The target is a hemerythrin domain-containing protein from Kribbella.

Target sequence: MIKDLIDLVKQDHREVARLFDQLDRYRHRRPMLRPVLSTLLVAHDRAEEDVVYPRARDAGGAAGVGCRQREHLRTEDLLVRLGRADPDDAVFDSILTDLADRADHHFRREETEVLPALRDRLAEDQLVELAEPFIRSREHHFGERPGERRPTDLRRQAANIGLADVADLADNDLADLLRKLADE

Starting nanobody binder, numbered sequentially rather than by an antibody scheme: EVQLVESGGGVVQPGGSLRLSCAASGFNSSYQLMYWYRQAAGIERELIASIFGSRIIFYVDSVKGRFTISRDNSENTMYLQMNSLRAEDTGLYYCARMVFLLDDDDDFDDDDFDYWGQGTLVTVSS

Every structure and every shift in binding described here comes from computation, not from experiment.

## Variant 1: position 56

Binder Ile56, in CDR2, rests against target Pro35. If the binder carries the mutation isoleucine 56 to valine, does its predicted binding get stronger?

No, it is predicted to weaken, so the starting design remains the parent, the best design so far on which each variant is built. Val56 touches target Pro35 and Thr39, and these contacts do not explain the decline.

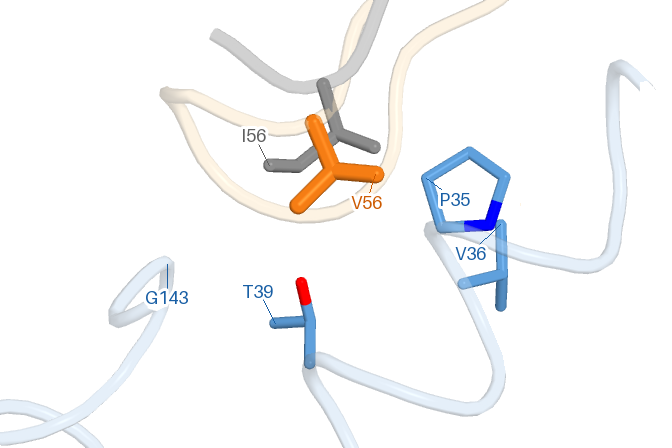
Isoleucine 56 to valine, with the old side chain in gray, the new one in orange, and target Pro35, Val36, Thr39 and Gly143 in blue. In every panel, a dashed line is a polar contact in that particular model; a bond that most other predictions lack is treated as absent in the text.

## Variant 2: positions 52, 53 and 114

Binder Phe52 lies against target Val36, Leu40 and Phe142, binder Gly53 grazes that same Phe142, and binder Asp114 forms a salt bridge with target Arg29. Does changing phenylalanine 52 to glycine, glycine 53 to aspartate and aspartate 114 to alanine weaken or strengthen the modelled association?

It weakens the modelled association greatly, and the parent stays. No reliable binding pose emerges. Removing both an aromatic anchor and a charge pair is a plausible cause, though no single mutation can be blamed.

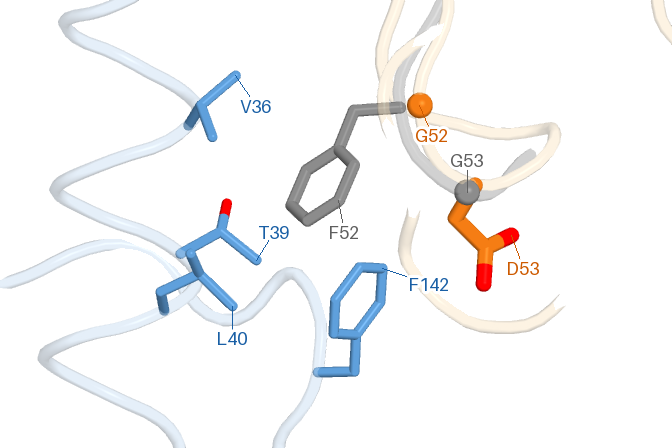
Phenylalanine 52 to glycine and glycine 53 to aspartate, overlaid on the parent's pose beside target Val36, Thr39, Leu40 and Phe142.

## Variant 3: position 31

In CDR1, binder Tyr31 only brushes target Glu139. Does tyrosine 31 to asparagine push the predicted affinity up or down?

Up, by the prediction, and this variant becomes the parent. Asn31 has no lasting contact with the target, so contacts do not account for the gain. A small polar residue may simply suit this peripheral site better than a large ring.

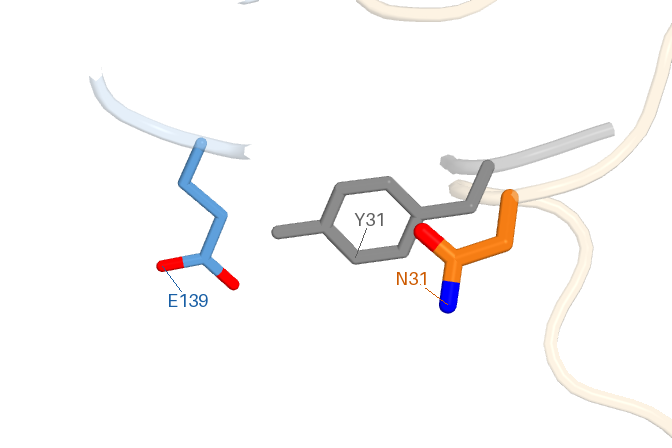
Tyrosine 31 to asparagine, shown with target Glu139.

## Variant 4: position 103

Binder Asp103, in CDR3, has no stable partner on the target. Would aspartate 103 to glutamate be expected to tighten binding?

No, predicted binding stays about the same, and the parent is kept. Glu103 finds no partner either, so the same charge on a longer side chain seems to add nothing.

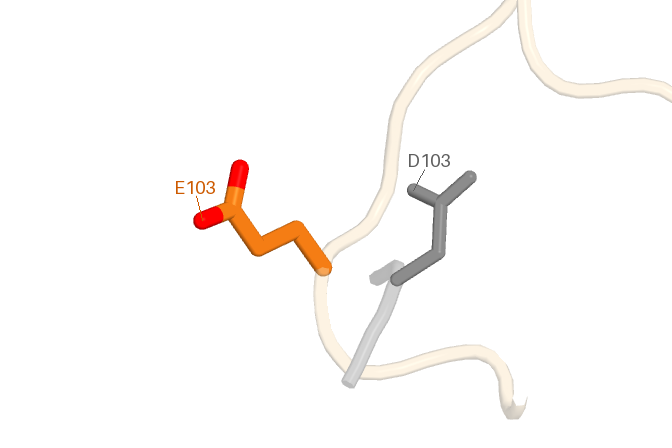
Aspartate 103 to glutamate, with the parent overlaid on the new pose and no target residue near enough to draw.

## Variant 5: positions 56, 58 and 108

In the parent, binder Ile56 contacts target Pro35, Thr39 and Phe142, binder Phe58 covers target Pro31 and Met32, and binder Phe108 leans on target Arg18. Do isoleucine 56 to valine, phenylalanine 58 to tyrosine and phenylalanine 108 to leucine together weaken or strengthen the computed association?

They do neither in the model, and none is carried forward. Val56 keeps its predecessor's contacts and adds target Val36, Tyr58 covers the same pair as before, and Leu108 has no steady contact. These conservative mutations may each be mild, or their effects may cancel.

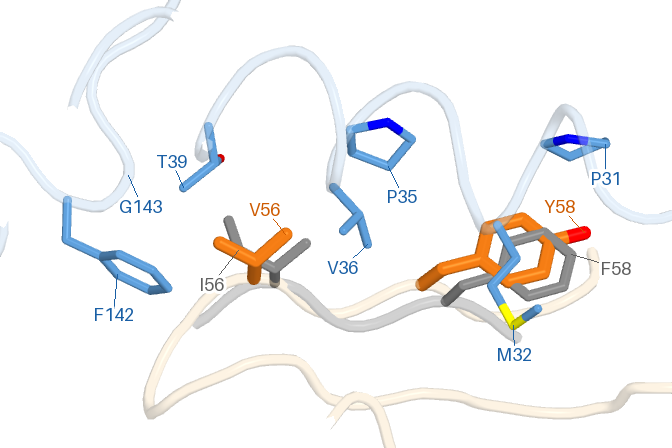
Isoleucine 56 to valine and phenylalanine 58 to tyrosine, among target residues including Pro31, Met32, Pro35, Val36 and Phe142.

## Variant 6: position 58

The ring of binder Phe58, in CDR2, sits against Pro31 and Met32 on a target helix. Which way does phenylalanine 58 to isoleucine move the predicted affinity?

Predicted affinity falls steeply, and the parent stands. The binder can no longer be placed with confidence. Isoleucine is also hydrophobic, and tyrosine is tolerated here alongside other mutations, which suggests that this patch calls for a broad, flat ring.

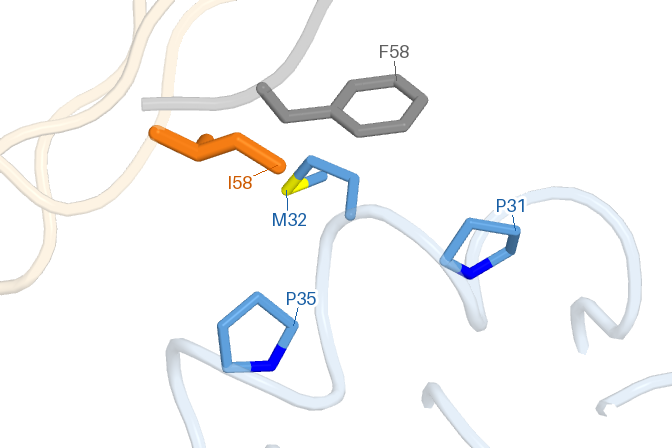
Phenylalanine 58 to isoleucine, beside target Pro31, Met32 and Pro35.

## Variant 7: position 113

Binder Phe113, in CDR3, makes glancing contact with target Gln22 and Arg29. If the binder carries phenylalanine 113 to leucine, does modelled binding get stronger?

No, modelled binding hardly changes, so the parent keeps Phe113. Leu113 settles against target Arg29, apparently an even trade for the ring's light contacts.

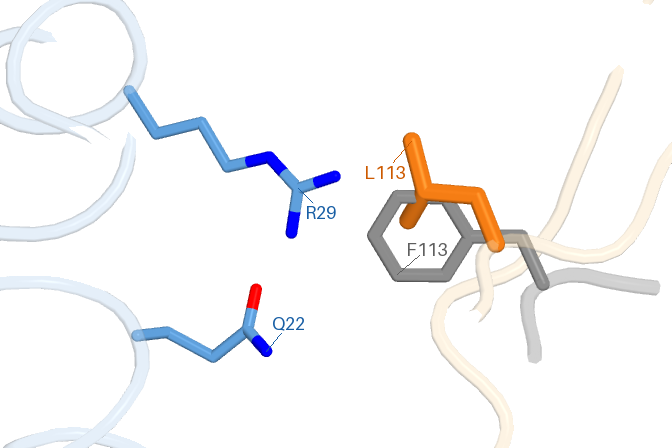
Phenylalanine 113 to leucine, with target Gln22 and Arg29.

## Variant 8: position 108

Binder Phe108, in CDR3, lies against target Arg18. Does the phenylalanine 108 to serine variant weaken or strengthen the predicted association?

It weakens the predicted association sharply and is set aside. Ser108 makes no steady contact, and the pose shifts. Binder Met98 also loses target Leu33, and binder Phe100 loses target Arg18. Such scattered losses suggest that hydrophobic bulk here helps hold the loop in shape.

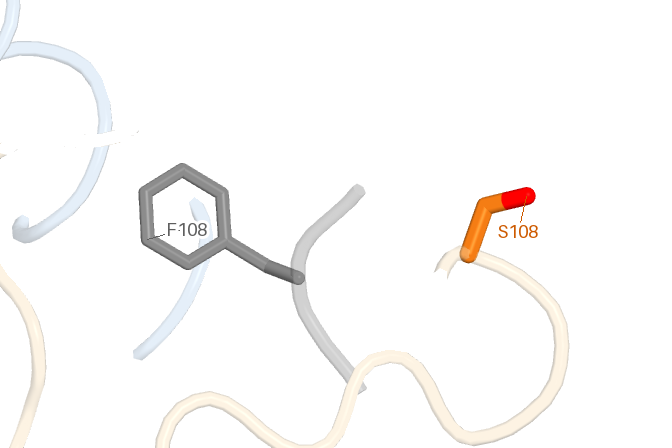
Phenylalanine 108 to serine, with the parent overlaid on the new pose and no target residue within drawing range.

## Variant 9: position 108

The parent still has Phe108 resting on target Arg18. Does phenylalanine 108 to leucine, on its own, send the computed affinity up or down?

In neither direction, the prediction suggests, and the parent is unchanged. Leu108 only skims target Arg18, while binder Ile56 gains target Val36 and binder Phe100 gains target Leu33. Set beside the serine result, this implies that the position needs a sizeable nonpolar side chain, though not necessarily a ring.

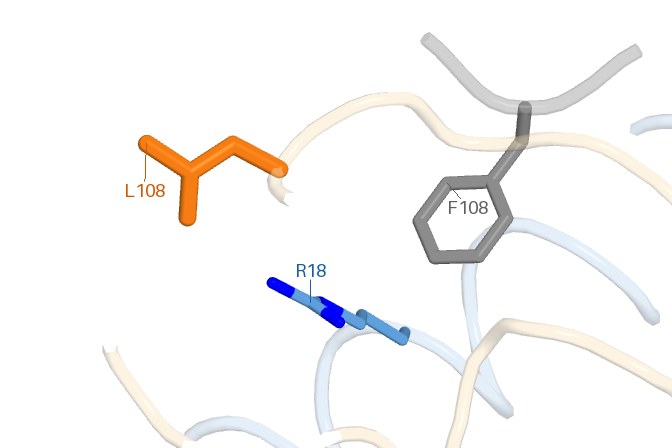
Phenylalanine 108 to leucine near target Arg18, with the parent overlaid on the new pose.

## Variant 10: position 109

Binder Asp109, in CDR3, makes no consistent contact with the target. Would aspartate 109 to leucine strengthen predicted binding?

No, it is predicted to stay much the same, and the mutation is not kept. Leu109 does not engage the target either, and a hydrophobic side chain probably offers little without a surface to cover.

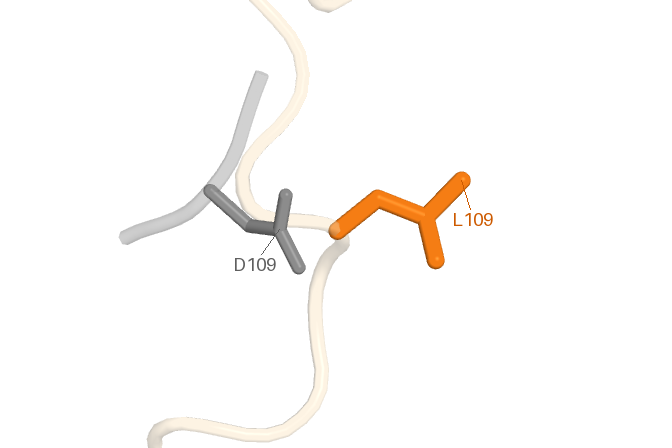
Aspartate 109 to leucine, with the parent overlaid on the new pose and no target residue close enough to show.

## Variant 11: positions 54, 100 and 101

Binder Ser54, in CDR2, has no regular target contact. In CDR3, Phe100 touches target Arg18, Leu19, Val36 and Leu40, while binder Leu101 touches target Glu15 and Leu40. Does combining serine 54 to glutamate, phenylalanine 100 to leucine and leucine 101 to histidine weaken or strengthen the modelled association?

It strengthens the modelled association, and all three mutations enter the new parent. His101 lies against target Glu15 and hydrogen bonds to both it and target Gln11. Binder Leu100 retains only target Leu19, binder Glu54 has no steady partner, and binder Phe108 loses target Arg18. Matching polar target residues with histidine may outweigh the lost packing, but no variant separates the three effects.

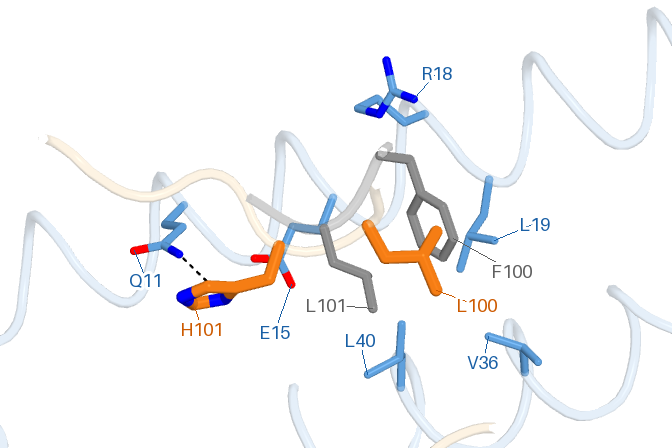
Phenylalanine 100 to leucine and leucine 101 to histidine, with target Gln11, Glu15, Arg18, Leu19, Val36 and Leu40.

## Variant 12: position 112

Binder Asp112, in CDR3, has no persistent target contact. Do you expect aspartate 112 to methionine to raise or lower affinity?

Neither, it seems: predicted affinity holds about level, and the parent stays. Met112 reaches target Arg18, Leu19 and Gln22, and binder Leu102 gains contact with that arginine too. The contacts do not explain why this extra packing brings no benefit.

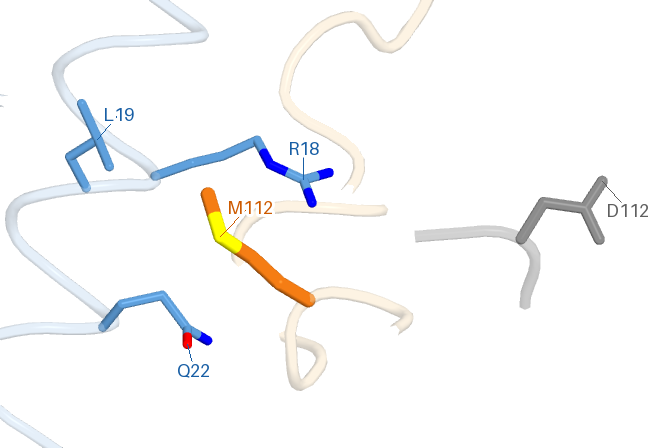
Aspartate 112 to methionine beside target Arg18, Leu19 and Gln22, with the parent overlaid on the new pose.

## Variant 13: position 114

Near the end of CDR3, binder Asp114 pairs its negative charge with target Arg29. If the binder carries aspartate 114 to tyrosine, does computed binding get stronger?

No, computed binding becomes far weaker, and the parent keeps its aspartate. Tyr114 finds no stable contact, and the binder changes pose. Its Tyr35 and Ser50 leave target Met32, and its Phe52 leaves target Val36. Instead, binder Leu33 and Tyr35 meet target Glu15, and binder Leu47 meets target Leu33. The salt bridge probably helps keep the whole interface aligned, although tyrosine's bulk may add to the disruption.

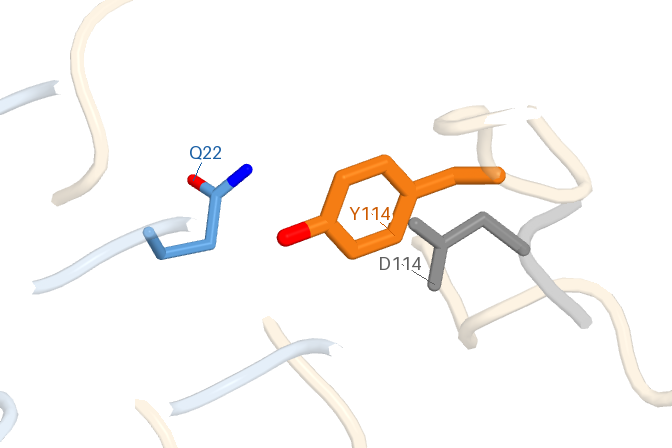
Aspartate 114 to tyrosine near target Gln22, with the parent overlaid on the new pose.

## Variant 14: positions 52, 55 and 102

Binder Phe52 nestles among target Val36, Leu40 and Phe142, binder Arg55 hydrogen bonds to the backbone of that Phe142, and binder Leu102 grazes target Arg14 and Arg18. Do phenylalanine 52 to glutamate, arginine 55 to serine and leucine 102 to isoleucine weaken or strengthen the predicted association?

They weaken the predicted association severely, and all are dropped. The model finds no dependable pose. Placing a charge on a hydrophobic patch is likely costly, and serine may be too short to replace arginine's hydrogen bond. Both variants lacking Phe52 fare badly, but neither isolates its role.

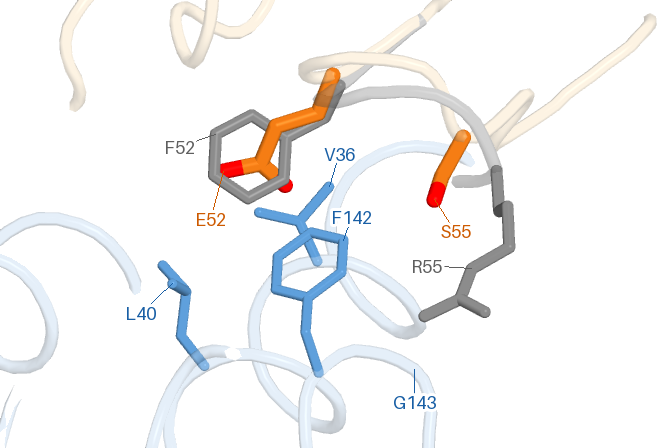
Phenylalanine 52 to glutamate and arginine 55 to serine, overlaid on the parent's pose beside target Val36, Leu40, Phe142 and Gly143.

## Variant 15: position 99

Binder Val99, in CDR3, hydrogen bonds through its backbone to target Arg18. Does valine 99 to leucine push the modelled affinity up or down?

Modelled affinity goes up, making this variant the parent. Leu99 only brushes target Arg18, but the backbone of binder Leu102 gains a hydrogen bond to target Glu15. The benefit may be indirect, with leucine letting the loop settle more favorably against the target helix.

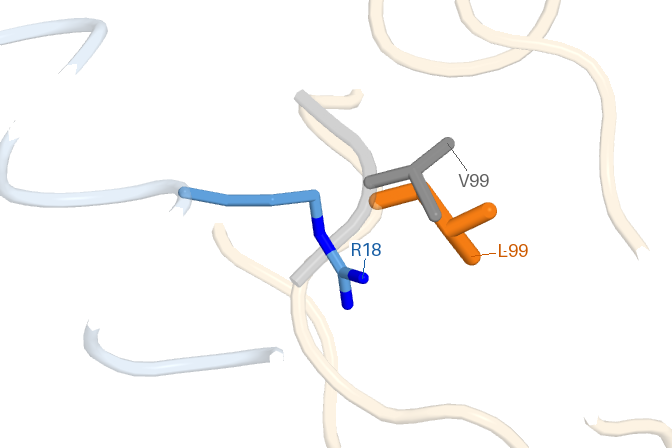
Valine 99 to leucine, shown with target Arg18.

## Variant 16: position 99

Binder Leu99 lightly touches the positively charged Arg18 of the target. Would leucine 99 to aspartate make predicted binding stronger?

No, it is predicted to weaken instead, so leucine stays. Asp99 also just grazes the arginine and forms no salt bridge. Binder Met98 gains contact with target Arg29, but binder Leu102 loses its backbone bond to target Glu15. That bond comes and goes with Leu99, supporting the idea that this position acts through loop shape.

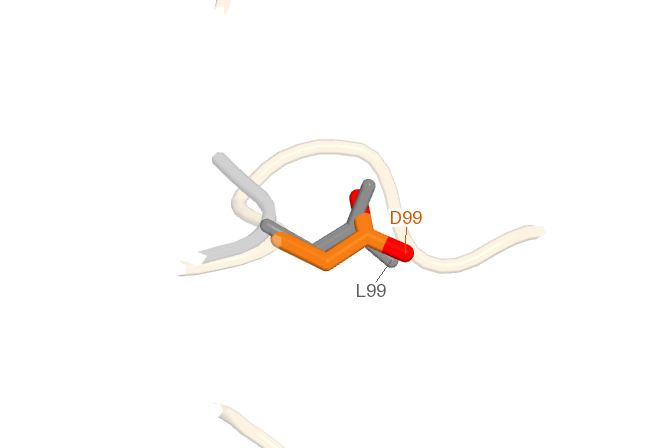
Leucine 99 to aspartate, with no target residue near enough to draw.

## Variant 17: position 98

Binder Met98, in CDR3, fits against target Gln22 and Leu33. Does the methionine 98 to tryptophan variant weaken or strengthen the computed association?

It weakens the computed association by a wide margin, and the parent is retained. Trp98 touches the same two residues, yet binder Ile56 loses target Val36 and binder Leu102 loses a backbone hydrogen bond to target Gln11. The large, rigid ring may strain a fit that flexible methionine allows.

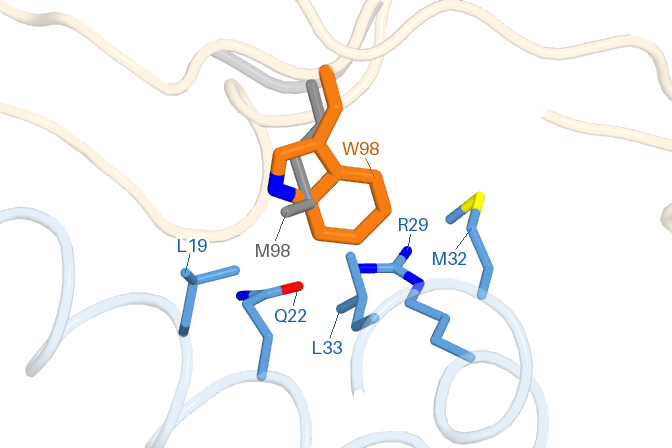
Methionine 98 to tryptophan, among target Leu19, Gln22, Arg29, Met32 and Leu33.

## The resulting design

The best design overall is variant 15, which is predicted to bind far better than the start and has a confidently modelled interface. It carries tyrosine 31 to asparagine, serine 54 to glutamate, valine 99 to leucine, phenylalanine 100 to leucine and leucine 101 to histidine.

Final sequence: EVQLVESGGGVVQPGGSLRLSCAASGFNSSNQLMYWYRQAAGIERELIASIFGERIIFYVDSVKGRFTISRDNSENTMYLQMNSLRAEDTGLYYCARMLLHLDDDDDFDDDDFDYWGQGTLVTVSS

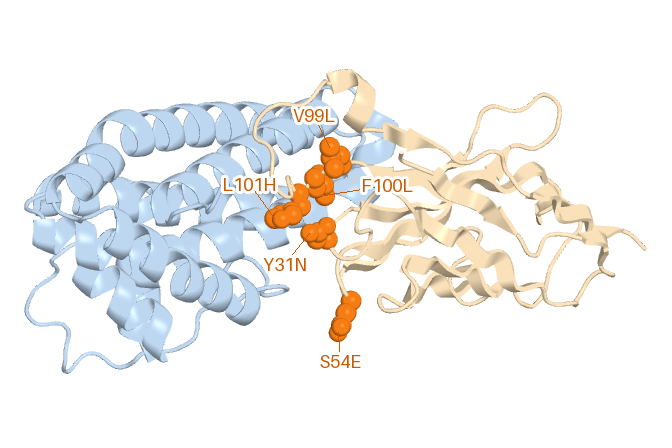
The whole final complex, with the target in pale blue, the binder in pale orange, and side chains that differ from the start as orange spheres.

## What this target wants from a binder

The predictions favor a largely hydrophobic surface built around CDR2. Binder Leu33, Tyr35, Leu47 and Ser50 gather around target Met32, while an aromatic ring at binder position 58 covers that methionine and target Pro31. Binder Phe52 and Ile56 cover the patch around target Val36 and Phe142, with binder Arg55 bonding to the target backbone alongside.

In CDR3, they favor aspartate at 114 for target Arg29, flexible methionine at 98, leucine at 99 and a sizeable nonpolar residue at 108. Binder His101 and the backbone of binder Leu102 supply hydrogen bonds to the target helix bearing Gln11 and Glu15, although the histidine is only tested together with binder Glu54 and Leu100. In CDR1, asparagine is preferred to tyrosine at 31.

The predictions argue against removing the binder's ring at 58 and probably at 52, giving up the salt bridge at 114, shortening 56 to valine on its own, or placing tryptophan at 98, aspartate at 99 or serine at 108. The mutations tried at 103, 109, 112 and 113 make little predicted difference, even where they add contacts.